The starting design is a nanobody of 122 residues, modelled against a HicA family toxin from a type II toxin-antitoxin system of Lichenibacterium ramalinae.

Target: MLTYREFIEILSRHGFTLHRHDDGSHQRWRAEKDGRPILVTVAAHGMNDTIPPGTLASMVRQSELGSSAFRK

Starting design: EVQLQASGGGLVQAGGSLRLSCAASGSNSFINTAAWYRQSPGKERELVAKSSGLTTTYADSVKGRFTISNDAAKNTVDLQMNSLKPEDTAVYYCNANVIVDGRGFFGAENVWGQGTQVTVSS

Modelled complex:
């Protein structure tokens, strides 16, 4: 189980940055991989909220980091 | 409210070293990206080093001498300055995008630290 804080900290350590062009309900985290952008969309939540399993699986997939990067 | 606290400045002889540290305050915040700038009297503030994701960028004048590092566990961004020269004398400022928890939503704030004086004597 991961919280949103834990998830975005992992994204940040792997080179993702939060873009300022969100609509207030969704955030876009962006990294570069081989000259192309990788984008992860994160819905607005408190940092301590637990991510539902289906949502986590979707965000992990979007990140292209592999599930092992998100293991505690 | 998030604040950045810069520290580590001082007086050092040419050839010496200093380590500057920039710590983000406030619970439930962490540094996502950060940079160190410097400003000498009568000059514009210039970028010294930037850490964004896995990429680091340095001003040509400091390459090989300065190293920026981001420590997520300590919530700090440090600048290790080696082989200091009199021309490195300046007020150094840290700037960071800090992720903070808002009401039901987390976001980024761009925050400046107060300056810390570095003086390098010949």
């Amino acid at each position: 189980m991961l919280t949103y804080r834990e998830f975005i900290e992992i994204l940040s350590r792997h080179g993702f940055t939060l873009h300022r062009h969100d609509d207030g309900s969704h955030q876009r985290w962006r990294a570069e991989k081989d000259g192309r952008p990788i984008l992860v969309t994160v819905a607005a939540h408190g940092m301590n909220d637990t991510i539902p399993p289906g949502t986590l699986a979707s965000m992990v997939r979007q990140s292209e980091l592999g599930s092992s990067a998100f293991r505690k | 409210e998030v604040q950045l606290q810069a520290s580590g400045g001082g007086l050092v002889q040419a050839g010496g070293s200093l380590r500057l540290s920039c710590a983000a305050s406030g619970s439930n915040s962490f540094i996502n990206t950060a940079a160190w700038y410097r400003q000498s009297p009568g000059k514009e503030r210039e970028l010294v080093a930037k850490s964004s994701g896995l990429t680091t960028t340095y001003a040509d004048s400091v390459k090989g001498r300065f190293t920026i590092s981001n420590d997520a566990a300590k919530n700090t961004v440090d600048l290790q300055m080696n082989s200091l020269k009199p021309e490195d004398t300046a007020v150094y400022y840290c700037n960071a995008n800090v992720i903070v928890d808002g009401r039901g939503f987390f976001g980024a704030e761009n925050v400046w630290g107060q300056g810390t004086q570095v003086t390098v004597s010949s």

Numbering runs sequentially along each chain, without an antibody numbering scheme. The binder's CDR1 lies against a target helix and its neighbouring strand, with F30 on target I8, E9 and M47, and N32 hydrogen bonding to target S12. CDR2 reaches target H14 through L54. In CDR3, I99, D101 and F106 gather around target M47, while F105 rests on target S25, Q27 and A44.

Every structure here is computed, and each substitution's effect is inferred from those predictions rather than measured.

## Candidate 1

Consider N28D/N97L/R103D. Binder N28 grazes target R5, M47 and N48, while N97 and R103 have no consistent partner. Does this raise, lower or preserve predicted binding?

Result: Lowers it, and no reliable placement emerges. The added negative charge may be unwelcome, but the substitutions cannot be judged separately.

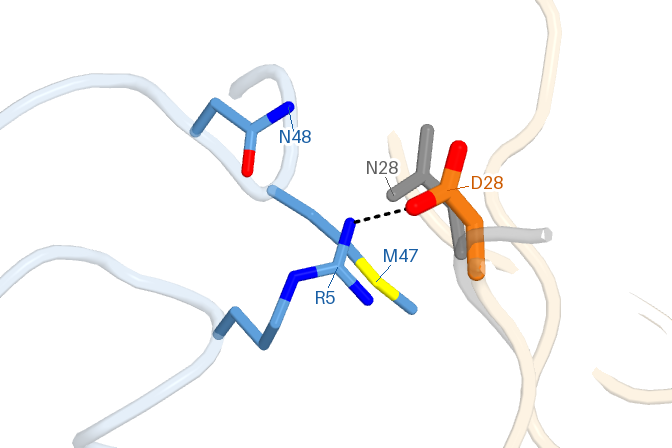
N28D beside target R5, M47 and N48, with old side chains gray, new ones orange and target residues blue. In every panel, a dashed line is a polar contact in that particular model; a bond that most other predictions lack is treated as absent in the text.

## Candidate 2

Binder A108, in CDR3, only brushes target L18. Is the A108G variant expected to keep, gain or lose binding?

Result: Likely to gain binding, so it becomes the parent sequence. G108 still only brushes L18, but binder N28 now hydrogen bonds to target R5 and rests against M47. Glycine allows backbone angles that alanine disfavors, which may let the loops settle more closely.

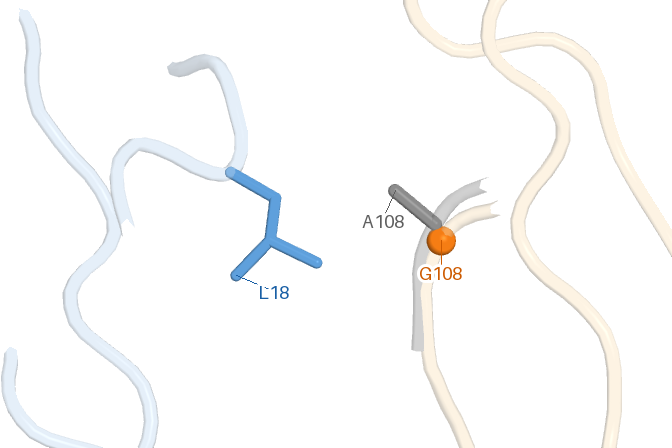
A108G beside target L18.

## Candidate 3

Binder G53 skims target G15 and T17, and F105 covers target A44 and H45. F106 sits among target Y4, I8, Q27, H45 and M47, with backbone hydrogen bonds to Q27 and H45. What is the call on G53I/F105W/F106W: keep, cut or indifferent?

Result: Cut; predicted binding worsens sharply, and the pose becomes uncertain. Every replacement is larger, so crowding is plausible, though its source is unresolved.

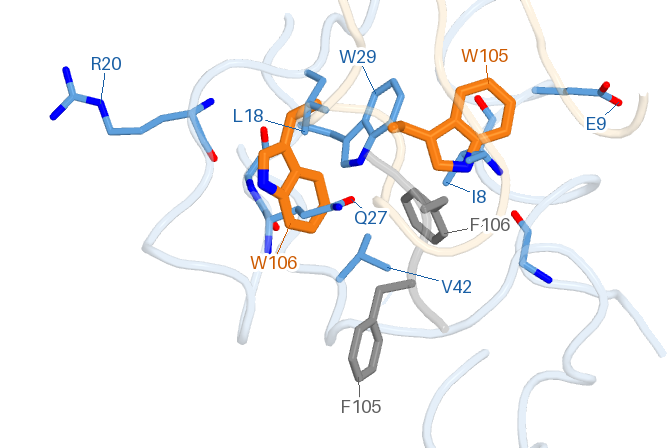
F106W and F105W laid onto the parent's pose, near target I8, Q27, W29 and V42.

## Candidate 4

F106Y adds a hydroxyl to the binder ring lying among target Y4, I8, Q27, H45 and M47. Does it weaken or strengthen the modelled grip?

Result: Weakens it greatly. Y106 keeps most neighbours but trades target H45, including the backbone hydrogen bond, for G46. Binder N28 and S29 lose backbone bonds to target R5, and N28 leaves M47. In this sequence, accommodating the hydroxyl seems to unsettle CDR1 too.

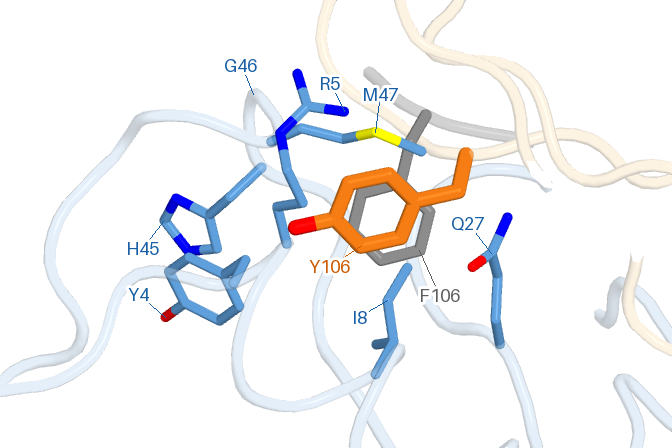
F106Y among target Y4, I8, Q27, H45, G46 and M47.

## Candidate 5

Binder S52 lightly touches target T17, N97 has no regular partner, and F106 occupies its site by target I8, Q27, H45 and M47. Predicted gain, loss or no change from S52A/N97L/F106Y?

Result: Gain. This becomes the parent sequence, which also retains A108G. Y106 now reaches target V42 and W29, hydrogen bonds to W29 and keeps the backbone bond with H45. A52 and L97 only graze target T17 and L18, respectively. Since F106Y alone does badly, one or both of these nonpolar replacements probably help seat the tyrosine where its hydroxyl can find a partner.

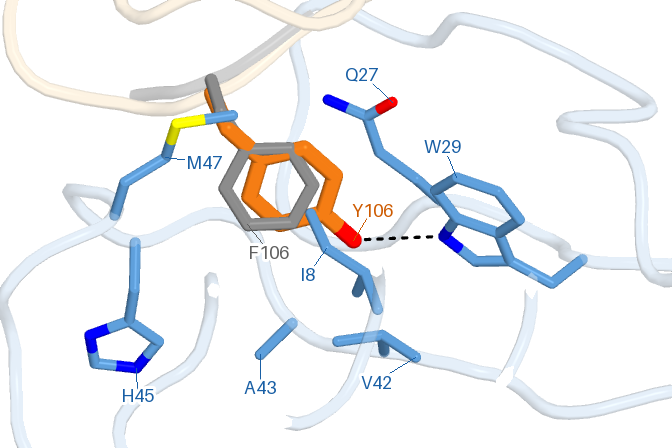
F106Y among target I8, Q27, W29, V42, H45 and M47.

## Candidate 6

Binder N32 hydrogen bonds to target S12 and the backbone of F16 and L18. Binder G107 and G108 skim target L18, with G108 also near H21. Is N32L/G107A/G108L predicted to be favourable or unfavourable for binding?

Result: Strongly unfavourable, with no dependable pose. Leucine cannot reproduce the amide's hydrogen bonds, and replacing the glycines restricts CDR3. Either could be responsible.

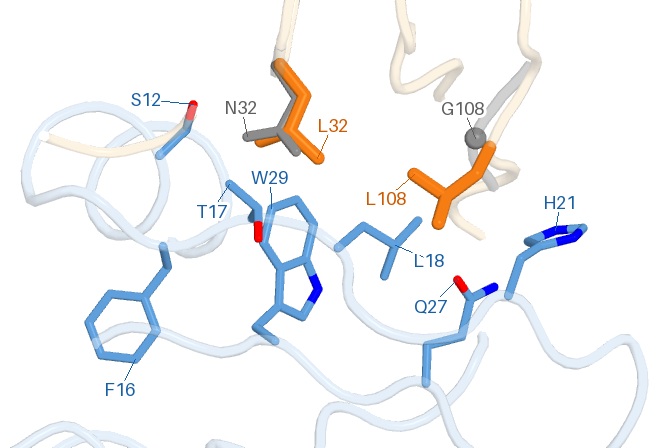
N32L and G108L laid onto the parent's pose, near target S12, F16, L18 and H21.

## Candidate 7

Consider G53R/Y106T/G108D. The binder glycines lie lightly against target G15 and T17, and L18 and H21, respectively, while Y106 hydrogen bonds to target W29. Does predicted binding rise, fall or hold?

Result: It falls steeply, and the binder has no convincing placement. Threonine keeps a hydroxyl but lacks the ring's reach, and the new charges may add to the cost.

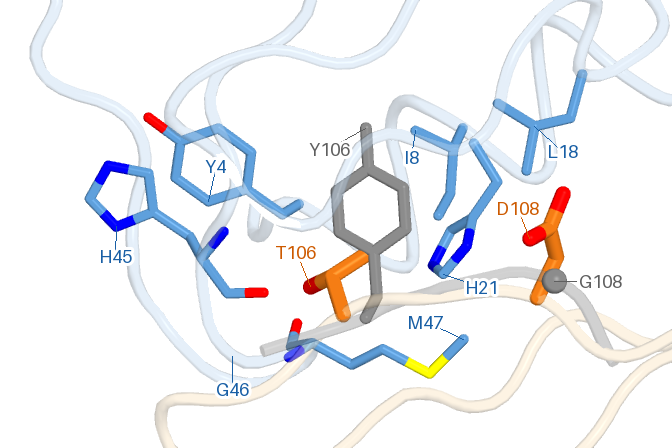
Y106T and G108D laid onto the parent's pose, near target I8, L18, H21 and M47.

## Candidate 8

N32R/Y106M/G108L changes the binder amide bonded to target S12, the ring against target W29 and the glycine near target L18. Is this variant expected to keep, gain or lose binding?

Result: Likely to lose a great deal; its pose is unresolved. Arginine may be too long for the asparagine's bonding geometry, and methionine lacks tyrosine's flat face and hydroxyl. Neither effect is isolated.

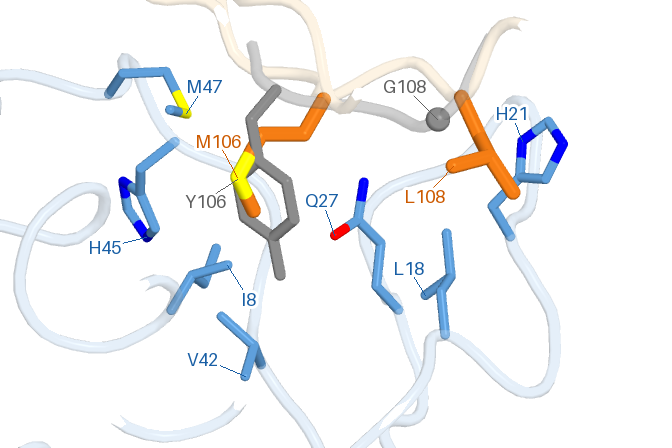
Y106M and G108L near target I8, L18, Q27, V42 and M47.

## Candidate 9

Binder Y106 contacts target I8, Q27, W29, V42 and M47, and its backbone bonds with H45. Keep, cut or indifferent for Y106G?

Result: Cut; predicted binding is far worse, with no trustworthy pose. Glycine could still make the backbone bond, so the ring probably matters for filling this largely nonpolar site and steadying the loop.

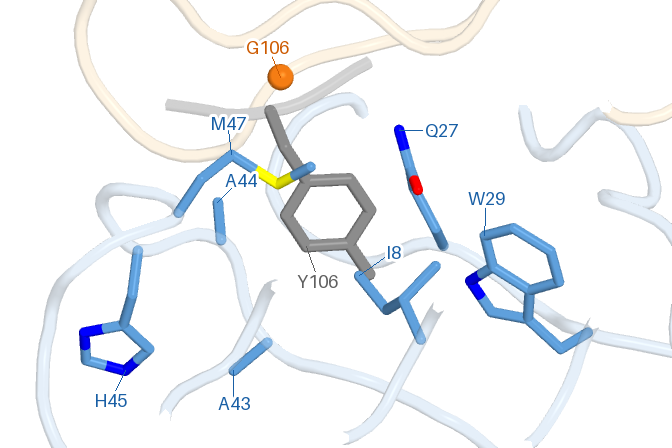
Y106G near target I8, Q27, W29, H45 and M47.

## Candidate 10

Binder N28 hydrogen bonds to target R5 and N48 and leans on M47. A52 and G107 just reach target T17 and L18, respectively. Does N28Q/A52Q/G107L weaken or strengthen the modelled grip?

Result: Weakens it severely, leaving the placement in doubt. Glutamine at 28 could overshoot the asparagine's partners, but added bulk at 52 or 107 is equally suspect.

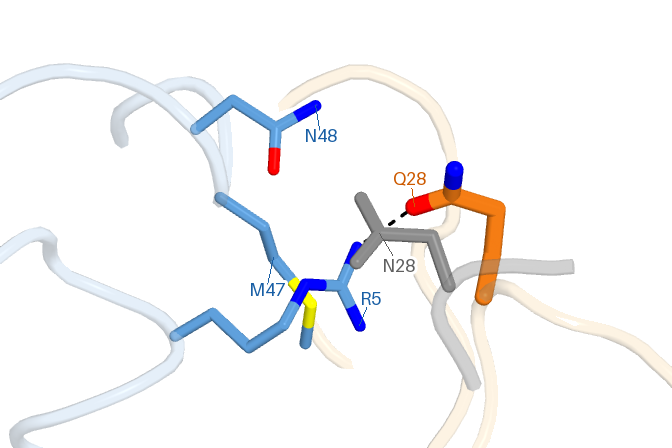
N28Q beside target R5, M47 and N48.

## Candidate 11

Binder N32 bonds to target S12, F16 and L18, F105 covers target D23, A44 and H45, and Y106 bonds to target W29. Predicted gain, loss or no change from N32L/F105H/Y106W?

Result: A large loss, without a credible pose. Staying aromatic at 105 and 106 is not enough here. The missing N32 bonds or the larger ring at 106 could explain it.

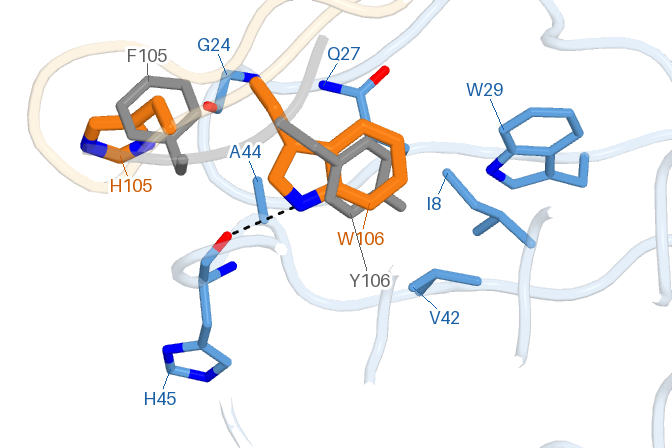
Y106W and F105H near target Q27, W29, V42, A44 and H45.

## Candidate 12

Binder D101 lies against target G46 and M47 and hydrogen bonds to the M47 backbone. Is D101V predicted to be favourable or unfavourable?

Result: Very unfavourable, and no firm pose remains. A nonpolar residue might seem suited to a methionine neighbour, but valine cannot accept the backbone's hydrogen bond, which probably helps hold CDR3 against this target loop.

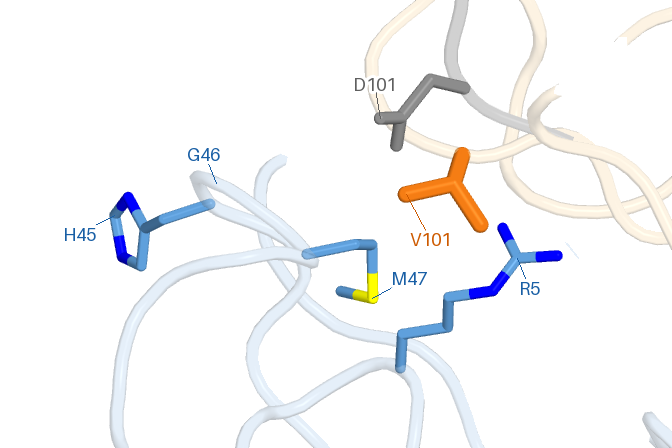
D101V beside target G46 and M47.

## Candidate 13

Consider S29W, at a binder residue whose backbone hydrogen bonds to target R5. Does it raise, lower or preserve predicted binding?

Result: Lowers it substantially. W29 of the binder only grazes target R5, and binder N28 loses its M47 contact and N48 hydrogen bond. The large ring appears to disturb this stretch of CDR1.

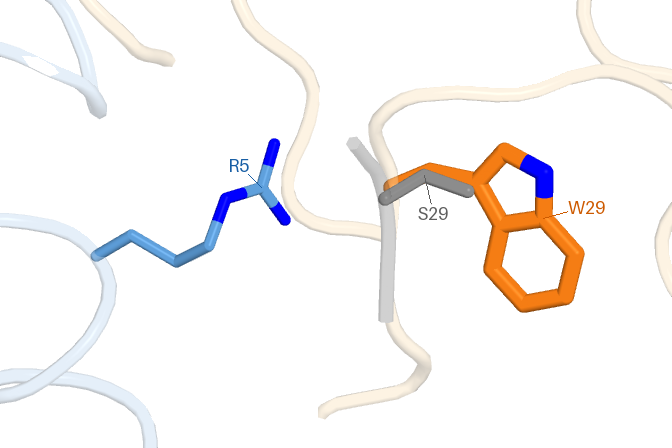
S29W beside target R5.

## Candidate 14

Binder F30 nestles against target I8, E9 and M47. Is the F30Y variant expected to keep, gain or lose binding?

Result: Likely to lose heavily, with no settled placement. Only a hydroxyl is added, suggesting that the ring's tip has little spare room or no suitable polar partner.

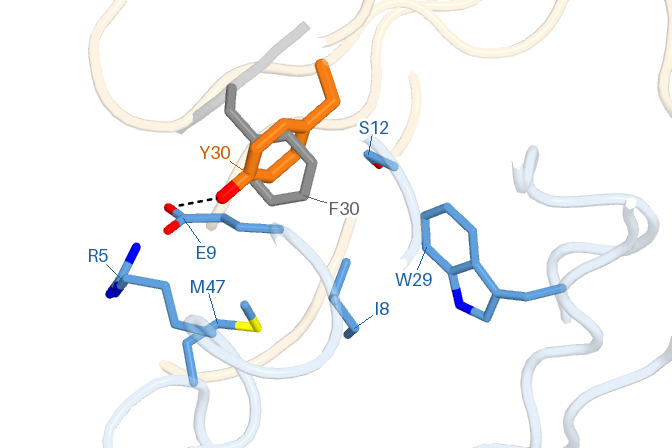
F30Y among target I8, E9, S12, W29 and M47.

## Candidate 15

Binder S29 bonds to target R5, N32 bonds to target S12, F16 and L18, and G53 skims target G15 and T17. Keep, cut or indifferent for S29D/N32L/G53N?

Result: Cut; predicted binding drops sharply, and the pose is unreliable. Any attraction between aspartate and R5 fails to compensate. Every candidate so far lacking N32 does badly, though each carries other substitutions.

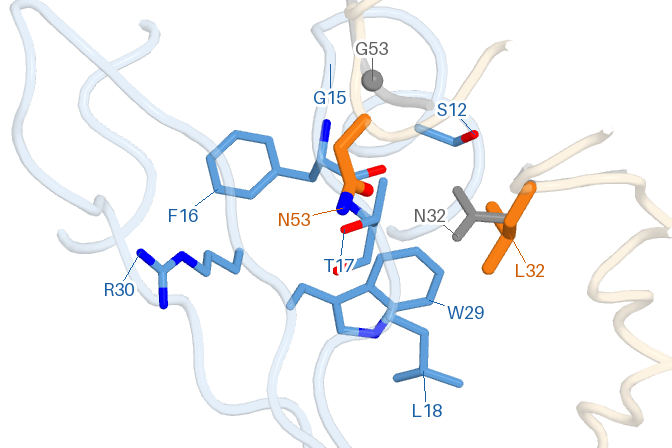
N32L and G53N laid onto the parent's pose, near target S12, G15, F16, T17 and L18.

## Candidate 16

Binder S29 meets target R5 through a backbone hydrogen bond. Does S29Y weaken or strengthen the modelled grip?

Result: Weakens it markedly. The bond to R5 survives, yet binder N28 loses its hold on target M47 and N48, as it does with S29W. The shared problem is probably bulk displacing the neighbouring residue.

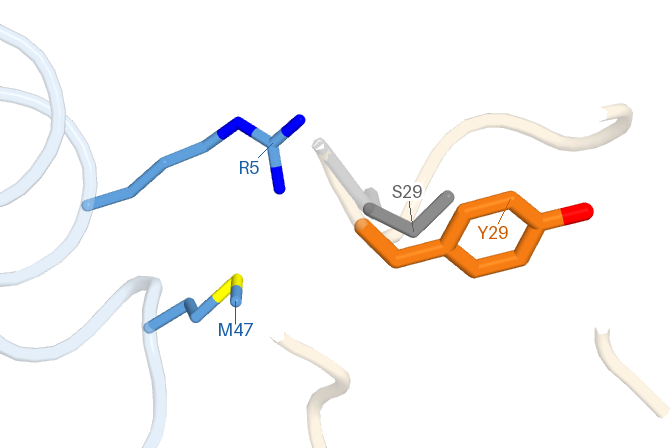
S29Y near target R5 and M47.

## Candidate 17

Binder F105 covers target D23, A44 and H45, Y106 fills the site by target W29, and G107 brushes target L18. Predicted gain, loss or no change from F105H/Y106K/G107F?

Result: A large loss. H105 and K106 make no lasting contact, while F107 lands on target G24, S25 and Q27. Binder N28 loses its side-chain bonds to target R5 and N48 and its M47 contact. CDR3 seems to rearrange, with the new ring a poor substitute for what is lost.

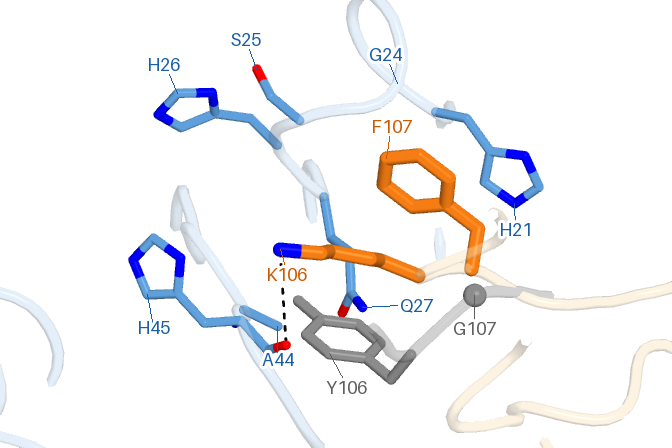
Y106K and G107F near target G24, S25, Q27, A44 and H45.

## Candidate 18

F105K replaces the binder ring lying on target D23, A44 and H45. Is it predicted to be favourable or unfavourable?

Result: Neither; it looks neutral, and the parent sequence stays. K105 retains only target A44. Binder Y106 gains an A44 contact and a hydrogen bond to the target V42 backbone, while binder N28 loses its N48 bond and D101 its G46 contact. These shifts may offset one another, and the ring at 105 appears dispensable.

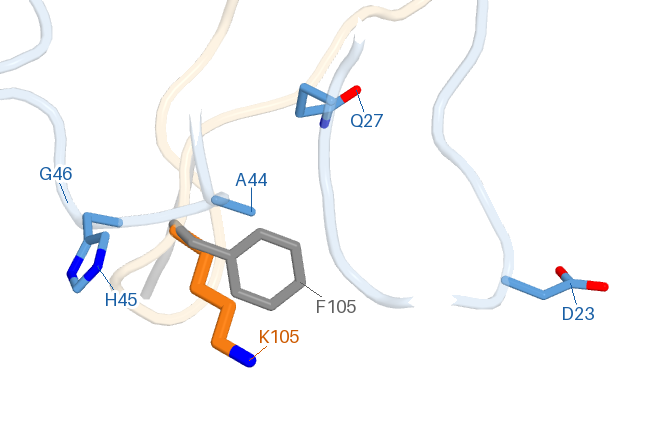
F105K near target D23, A44 and H45.

## Candidate 19

Consider I99A. Binder I99 presses against target L18, W29 and M47. Does the substitution raise, lower or preserve predicted binding?

Result: Lowers it greatly, leaving no well-supported pose. Alanine is probably too short to bridge these nonpolar side chains.

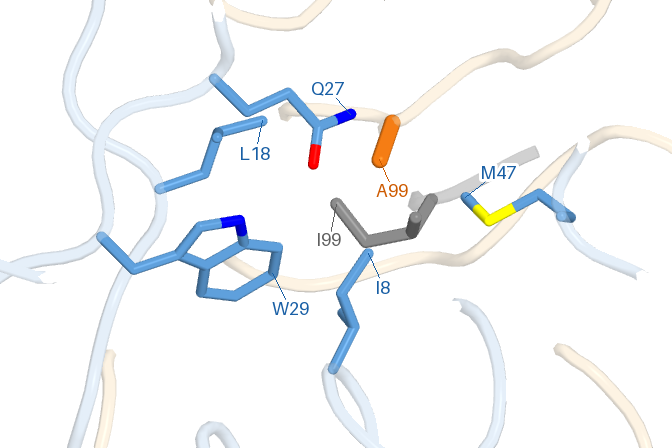
I99A near target L18, W29 and M47.

## What the target wants

The best design is candidate 5, carrying S52A/N97L/F106Y/A108G. Its predicted binding is far better than the starting design's, although the interface is modelled with only moderate confidence.

Final design: EVQLQASGGGLVQAGGSLRLSCAASGSNSFINTAAWYRQSPGKERELVAKSAGLTTTYADSVKGRFTISNDAAKNTVDLQMNSLKPEDTAVYYCNALVIVDGRGFYGGENVWGQGTQVTVSS

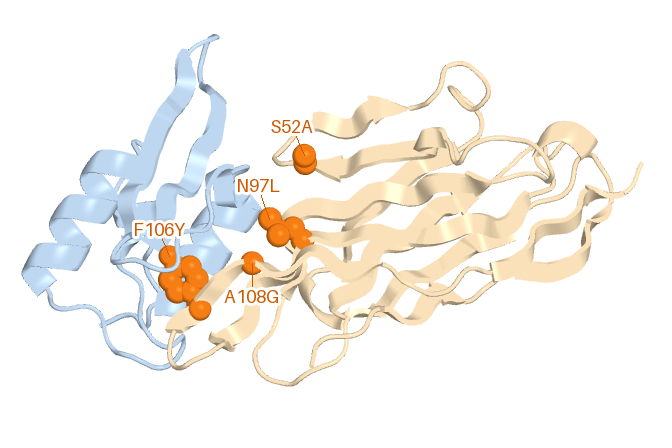
The final complex, target pale blue and binder pale orange, with side chains that differ from the start as orange spheres.

The predictions favor covering the nonpolar surface around target I8, L18, W29, V42 and M47 with phenylalanine at binder position 30, isoleucine at 99 and an aromatic ring at 106. Tyrosine at 106 is favored in the company of A52 and L97, where it hydrogen bonds to target W29, but not without that pair.

Around this core, they favor short polar side chains: binder D101 for the target M47 backbone, N28 for target R5 and N48, and N32 for target S12 and the nearby backbone. The evidence for both asparagines rests on contacts and combined substitutions. Position 29 does best small and 108 as glycine, while 105 tolerates lysine.

The predictions argue against large rings at 29, a hydroxyl on F30, valine at 101, and stripping back the side chains at 99 or 106. Replacing the glycines at 53 or 107 also accompanies losses, though neither is tested alone.